A histidine on a loop of the target, a DUF1934 domain-containing protein from Tumebacillus, sits among residues from all three CDRs and the framework of this nanobody binder. All structures and binding effects here are a prediction model's presumably reasonable guesses, not measurements.

Target: MEGKLKVAVRVRSQQRAKNGERMTFRTESEGMLYQKGDVLYISYREGEEQGLGQTLTTLRIEGRRVTLIRQGETVMKQSLVKGAEQTGTYKTPHGTFELVTRTSHLVVNMGAQGGTLDALYNLRLAGDKSRIELQVEVKPL

Starting binder: QLQLVESGGGLVQAGGSMRLSCAASRNINDNIMGWHRQAPGKQRELVAKIVGEDTDYADSVKGRFTISRDNTKNTVYLQMNSLKVEDTAVYYCAAFDFLSGAFYWGQGTQVTVSS

Co-folded model of the target and the binder:
């Protein structure tokens, strides 16, 4: 399989709402890691047990930019750039929502054999603010 | 995993009122909740959604329908007043979790408005 590596993808996400409430989401999936030029892609499917149908999620890592792309019943594109605000969108059966991220920490230790991604950012959606901690581990299978 | 169960549908005369309920299996504070409907031979359409305390409605139901939620019961409601025959449809509760990107549908409840 040229340029592709089968991987285990573990995602942990924590949200801290303005009222102090903390929510944690965890997934573990099988996926693919591949490199195209200077860009690294990790793709995986999730949501089968959550009633989502088959959603394909892609992490696109290019230099200091990490872009999360979801394709399925929801369609989204969200970029994280350390020290910067980025505008993204979610297209859903409930309509299209604009979101804004402001990323304070972004550490990417990812290569052709996997690695880790750690991010800390603020998310604004529809007037609500959340503090998000995202951790992704990618290991060869 | 989030499960959604609708109730409250049935037969009602035009001009009448009906309240639909959607019980969630867990806390829905991180979810954008909505009601959709699908009439025979038509595509499913968004009827109402609630984002935090902000509500939004399809033009065809504005002033007649009200979406609300009770956080203590993990329940979302659709109050339907001044019902018309064209409101006849299967009504679905749905949830979008913007943190995970997950979208969930309930099983649907039939609403039939007779003239």
């Amino acid at each position: 399989m040229e340029g592709k590596l089968k991987v285990a993808v573990r995602v942990r996400s924590q949200q801290r709402a303005k009222n102090g409430e903390r929510m944690t989401f965890r997934t573990e999936s099988e996926g693919m890691l591949y490199q195209k030029g200077d860009v690294l892609y990790i793709s995986y499917r999730e949501g089968e047990e959550q009633g989502l149908g088959q959603t394909l999620t892609t992490l696109r890592i290019e230099g200091r930019r990490v872009t999360l792309i979801r394709q399925g019943e929801t369609v989204m594109k969200q970029s994280l750039v350390k020290g910067a605000e980025q505008t993204g969108t979610y297209k859903t059966p409930h309509g299209t929502f604009e979101l804004v991220t402001r990323t304070s920490h972004l550490v990417v230790n990812m290569g052709a054999q996997g690695g880790t991604l750690d991010a800390l950012y603020n998310l604004r959606l529809a007037g609500d603010k959340s503090r998000i901690e995202l951790q992704v581990e990618v290991k060869p299978l | 995993q989030l499960q959604l169960v609708e109730s409250g549908g049935g037969l009602v005369q035009a001009g009448g009122s009906m309240r639909l309920s959607c019980a969630a299996s867990r806390n829905i504070n991180d979810n954008i909740m909505g009601w959709h409907r699908q009439a025979p031979g038509k595509q499913r359409e968004l009827v109402a959604k609630i984002v935090g305390e902000d509500t939004d409605y399809a033009d065809s139901v504005k002033g007649r329908f009200t979406i609300s939620r009770d956080n203590t019961k993990n329940t979302v409601y659709l109050q339907m007043n001044s019902l018309k025959v064209e409101d006849t449809a299967v009504y679905y509760c749905a949830a979008f979790d913007f943190l995970s990107g997950a979208f969930y549908w309930g099983q649907g409840t039939q609403v039939t408005v007779s003239s």

Numbering runs sequentially along each chain, making that histidine target His94. Each round mutates the current lead, initially the starting binder.

## Round 1

Q: Binder Asp30, in CDR1, rests against target Met23. What is the call on D30F: keep, cut, or indifferent?

A: Keep; predicted binding improves greatly, making this the current lead. Phe30 spreads across target Gln15, Ala17, Glu21, Arg22 and Met23. A nonpolar ring probably covers this strand surface better than a small, charged carboxylate.

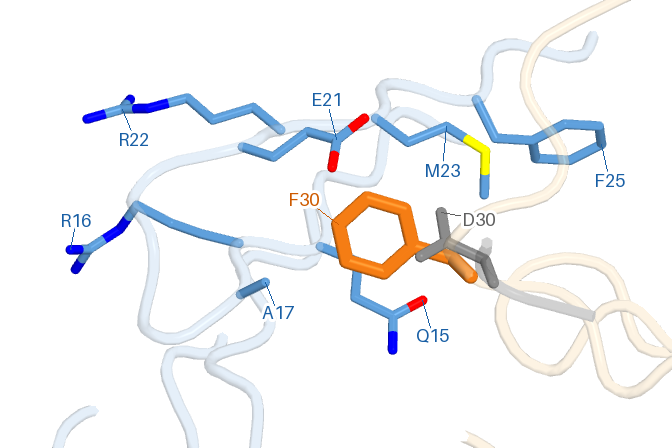
D30F, with the old side chain gray, the new one orange, and target residues including Gln15, Ala17 and Met23 blue. In every panel, a dashed line is a polar contact in that particular model; the text follows the consensus of the predictions, so the two can differ.

## Round 2

Q: Binder Ile32 (CDR1) touches target His94, Phe97 and Leu125, while binder Ser100 (CDR3) meets target Phe25. Would I32S with S100Y disrupt binding?

A: Yes, severely, according to the prediction, so the lead stays. No reliable pose emerges. Serine may sacrifice nonpolar contact, or tyrosine may crowd the interface.

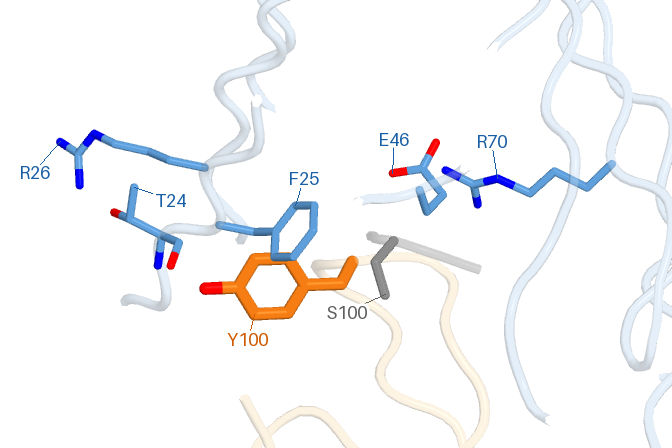
S100Y overlaid on the lead's pose, near target Phe25, Glu46 and Arg70.

## Round 3

Q: Binder Phe103, in CDR3, lies against target Thr74, Thr92, Pro93 and His94. How does F103N change binding?

A: It erodes predicted binding and is dropped. Asn103 hydrogen-bonds to target Glu73 and still touches Pro93, but binder Ile32, Gly34 and Ala94 lose their backbone hydrogen bonds to target His94. In this lead, the ring may help seat the histidine loop.

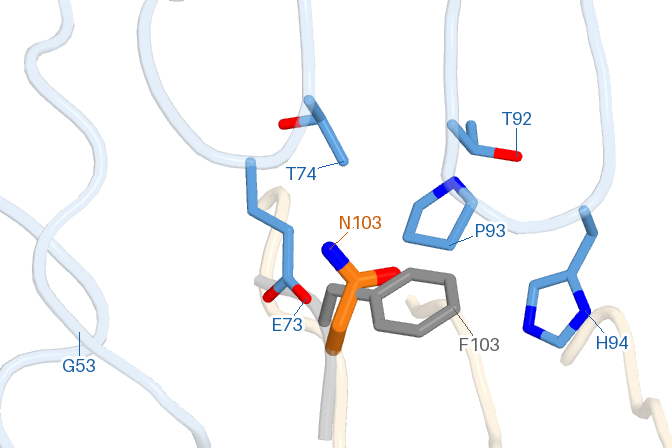
F103N beside target Glu73, Pro93 and His94.

## Round 4

Q: Binder Phe96, in CDR3, contacts target Thr74, Tyr90 and Thr92. Is F96Y one to keep, cut, or shrug at?

A: Cut; modelled binding worsens. Tyr96 touches the same residues, and binder Leu99 gains target Met23, so the contacts do not explain the loss. The added hydroxyl may be costly to bury.

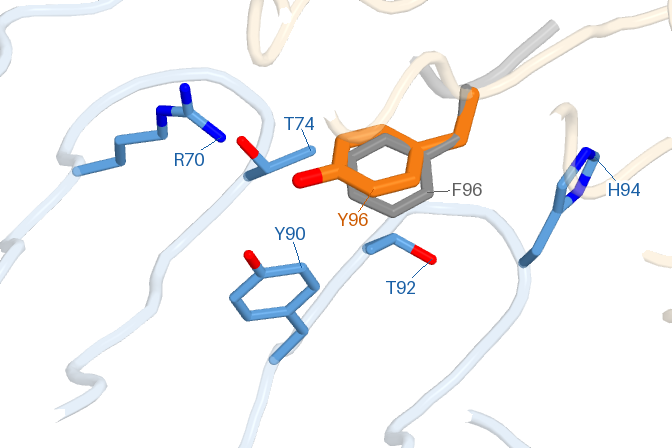
F96Y with target Thr74, Tyr90 and Thr92.

## Round 5

Q: Binder Ile32 meets target His94, Phe97 and Leu125, and binder Phe96 meets target Thr74, Tyr90 and Thr92. Would I32T with F96A disrupt binding?

A: No, the pair enhances predicted binding and joins the current lead. Thr32 keeps its backbone bond to target His94 but loses Leu125, and Ala96 touches only target Thr92. Binder Val51, Phe98 and Leu99 gain target Phe97, Met76 and Met23, respectively. Smaller side chains may let their neighbours settle closer, though neither mutation can be credited alone.

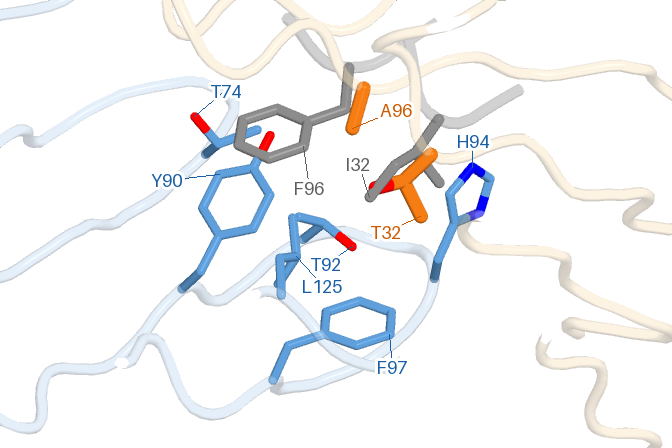
I32T and F96A among target Tyr90, Thr92, His94 and Phe97.

## Round 6

Q: Binder Val51, in CDR2, nestles against target Phe97 and Ala126. What does V51Y do to binding?

A: It sharply weakens computed binding, so valine stays. Tyr51 reaches target Leu125, Ala126 and Asp128 but loses Phe97. The ring is probably too large for valine's niche.

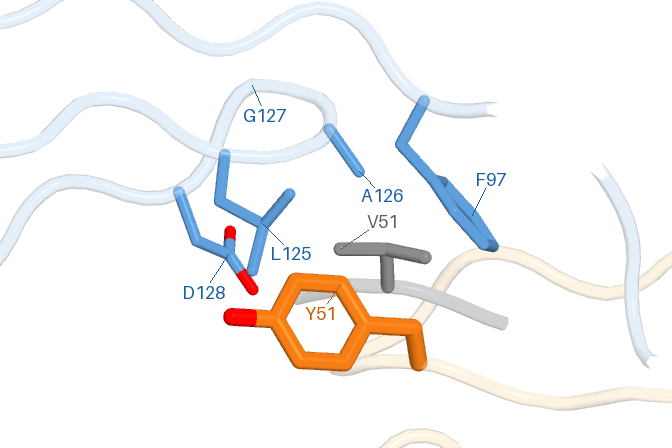
V51Y near target Phe97, Leu125, Ala126 and Asp128.

## Round 7

Q: In CDR3, binder Ala94 bonds through its backbone to target His94, and binder Leu99 lies across target Ser13, Gln14, Gln15, Met23 and Phe25. A94H with L99W: keep, cut, or indifferent?

A: Cut; predicted binding falls steeply. The new histidine hydrogen-bonds to target His94, while Trp99 touches target Gln15, Met23 and Ile132 but loses Ser13, Gln14 and Phe25. Either larger side chain could spoil a close fit.

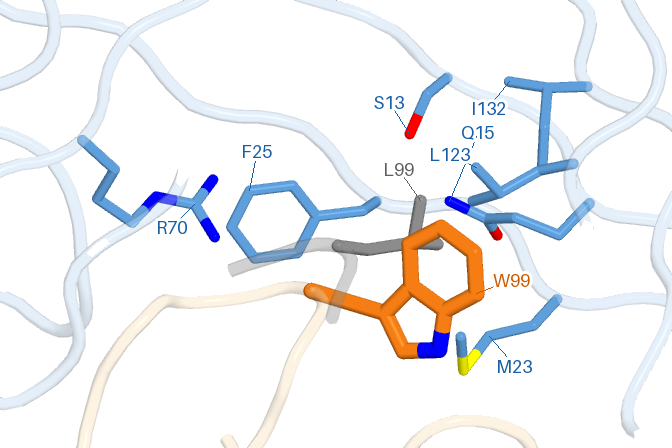
L99W beside target Gln15, Met23, Phe25 and Ile132.

## Round 8

Q: In CDR1, binder Asn27 grazes target Glu21, while binder Phe30 covers the target patch around Gln15, Ala17 and Met23. Would N27R with F30N disrupt binding?

A: Yes, modelled binding suffers badly, and both are dropped. The binder shifts, Arg27 finds no lasting partner, and Asn30 touches target Phe25 instead. Losing the ring's nonpolar cover is a plausible cause, though arginine may contribute.

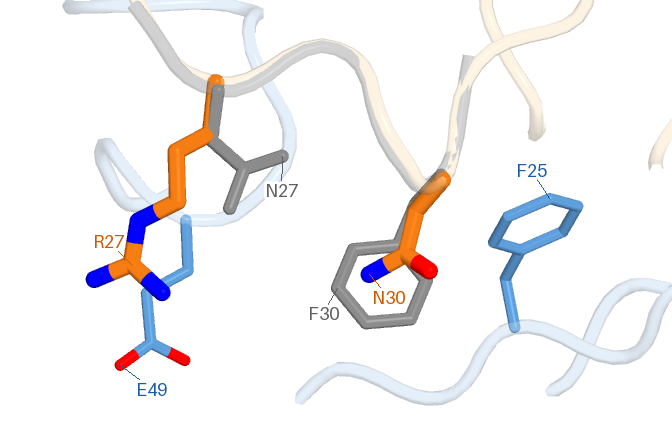
F30N and N27R near target Phe25 and Glu49, with the old binder laid onto the new pose.

## Round 9

Q: Binder Gly34 (CDR1) and Ala94 both make backbone hydrogen bonds to target His94. How do G34S and A94Q together change binding?

A: They erode predicted binding severely, and the lead stands. The variant has no dependable pose. Added bulk at either position may deny the histidine room to reach the backbone.

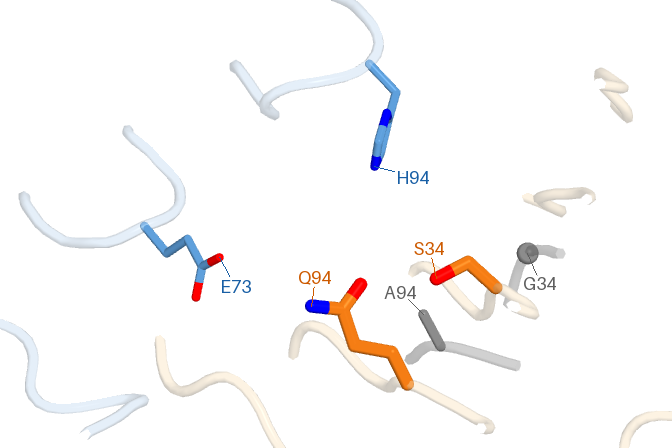
A94Q and G34S with target Glu73 and His94.

## Round 10

Q: Binder Asp54 (CDR2) brushes target Ala126 and Gly127, and binder Ala96 touches target Thr92. What is the call on D54S with A96G?

A: Cut; expected binding is far worse. The binder cannot be placed with confidence, so contacts offer no explanation. Glycine may loosen CDR3, or the lost charge may matter.

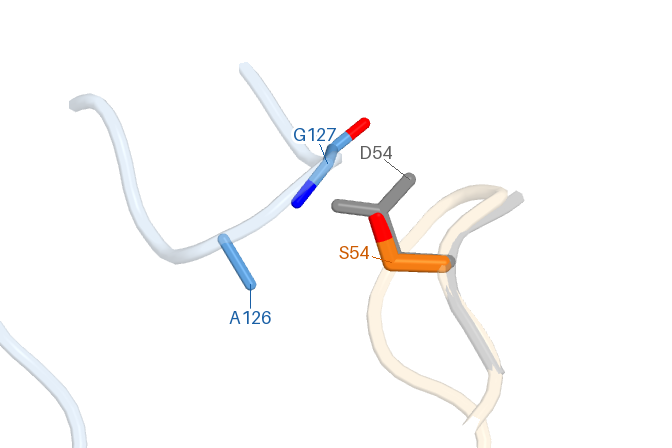
D54S overlaid on the lead's pose, beside target Ala126 and Gly127.

## Round 11

Q: Binder Leu99 spans the target strands bearing Gln15 and Met23, and binder Ser100 touches target Phe25. Would L99A with S100R disrupt binding?

A: Yes, the predicted loss is large, and neither is kept. No trustworthy pose results. Alanine probably leaves nonpolar surface uncovered, while arginine may bring unwelcome bulk and charge near target Arg70.

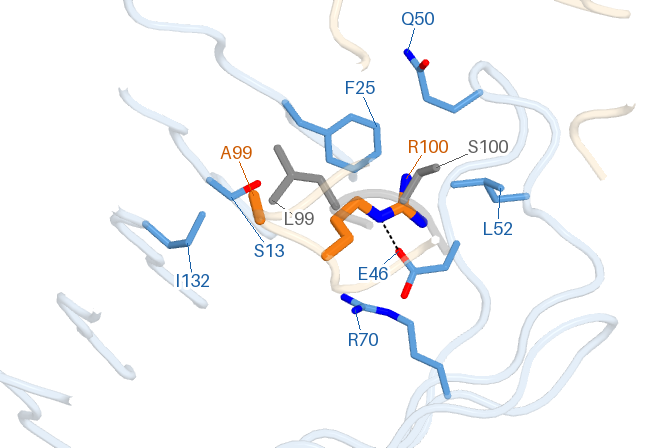
L99A and S100R among target Ser13, Phe25, Glu46 and Arg70.

## Round 12

Q: Binder Phe30 covers target Gln15 through Ala17 and Glu21 through Met23. Briefly, how does F30T affect binding?

A: It greatly weakens computed binding and is discarded. Although the pose is too uncertain to read, a small polar side chain seems ill suited to this patch.

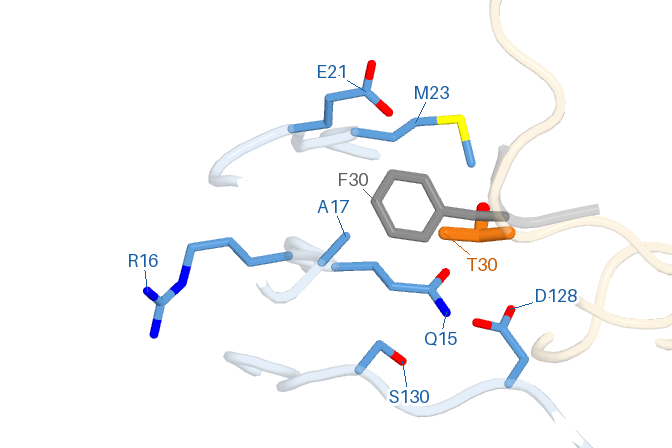
F30T overlaid on the lead's pose, near target Gln15, Ala17 and Met23.

## Round 13

Q: Binder Phe30 occupies that same patch, and binder Val51 touches target Phe97 and Ala126. F30H with V51N: keep, cut, or indifferent?

A: Cut; predicted binding worsens. His30 retains target Gln15, Ala17 and Met23 and hydrogen-bonds to the Glu21 backbone. Asn51 bonds to the target backbone at Leu125 and Ala126 but loses Phe97. These polar bonds may not repay the cost of shedding water.

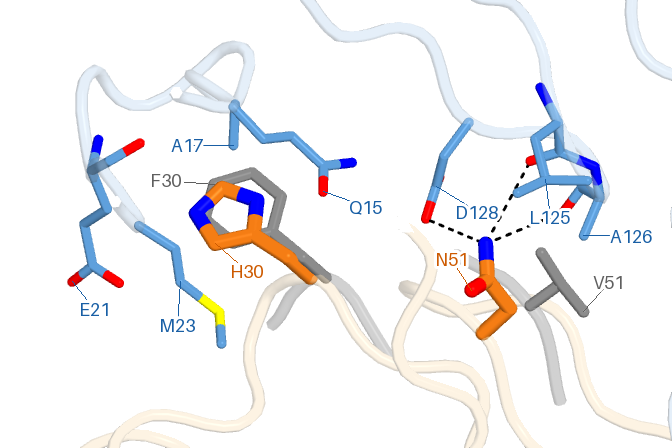
F30H and V51N with target Glu21, Met23, Leu125 and Ala126.

## Round 14

Q: In CDR3, binder Ala96 touches target Thr92, and binder Gly101 bonds through its backbone to target Thr74. Would A96V with G101L disrupt binding?

A: Yes, modelled binding drops sharply, so the lead holds. Val96 adds target Tyr90 and His94, and Leu101 meets target Met76 and Tyr90. However, the pose moves, and binder Phe30 and Thr32 lose some contacts. The extra bulk probably pushes the binder out of place.

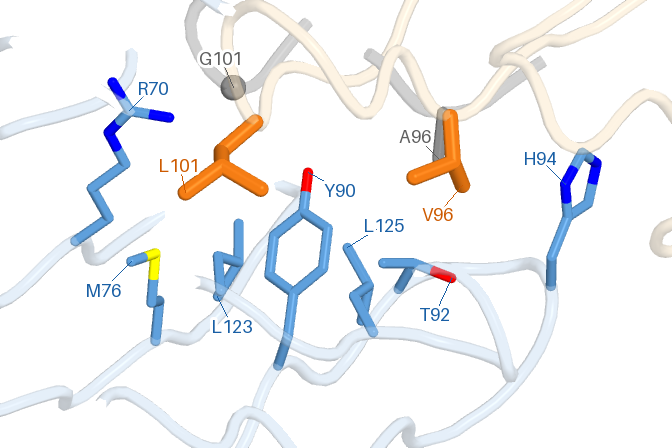
G101L and A96V among target Met76, Tyr90, Thr92 and His94.

## Round 15

Q: Binder Phe30 covers the patch around target Met23, while binder Phe103 contacts target Thr74, Pro93 and His94. How do F30V and F103N together change binding?

A: They boost predicted binding and enter the current lead. Val30 retains target Gln15, Ala17 and Met23, Asn103 hydrogen-bonds to target Thr74, and binder Phe98 gains target Ile132 and a backbone bond to Tyr90. Valine resembles threonine in size, suggesting that nonpolar character matters at position 30. F103N alone hurts in an earlier lead, so its effect may depend on its neighbours; neither mutation is isolated here.

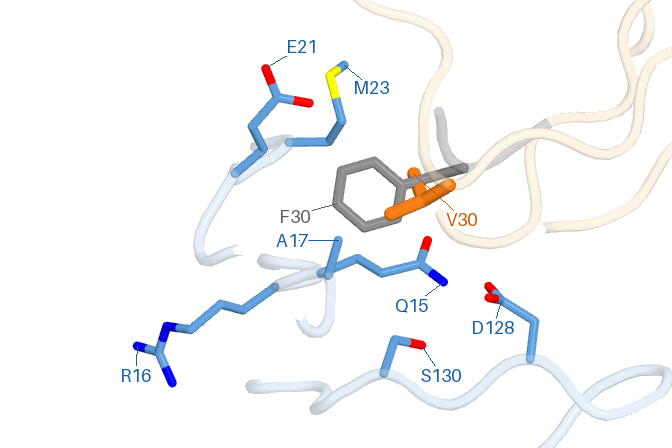
F30V beside target Gln15, Ala17 and Met23.

## The resulting design

The best design is that of round 15, carrying D30V, I32T, F96A and F103N relative to the start, with far better predicted binding.

Final binder: QLQLVESGGGLVQAGGSMRLSCAASRNINVNTMGWHRQAPGKQRELVAKIVGEDTDYADSVKGRFTISRDNTKNTVYLQMNSLKVEDTAVYYCAAADFLSGANYWGQGTQVTVSS

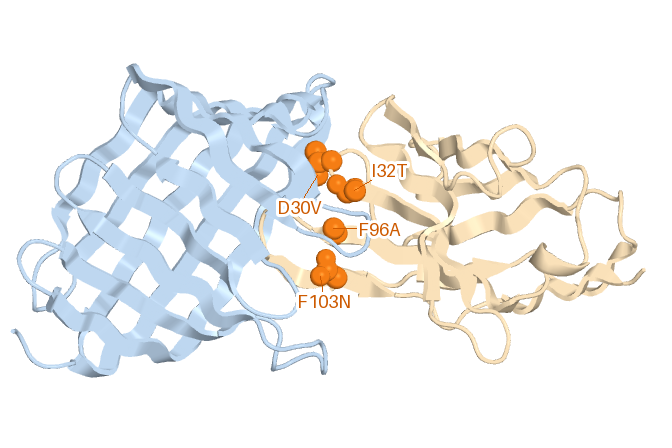
The final complex, with the target pale blue, the binder pale orange, and side chains that differ from the start as orange spheres.

The predictions favor a binder that encloses target His94, using backbone hydrogen bonds from binder Thr32, Gly34 and Ala94, supported by His36, Leu46 and Lys49. Nonpolar side chains carry much of the rest: valine or phenylalanine at binder position 30 against target Met23, compact Val51 against target Phe97, and binder Phe98 and Leu99 across the target's strands. Binder Ala96 and Asn103 are favored in the combinations shown.

The predictions disfavor polar residues at binder position 30 and tyrosine at 51 or 96. Added bulk at binder positions 34, 94 and 99 through 101 also looks best avoided, though that evidence comes only from paired mutations.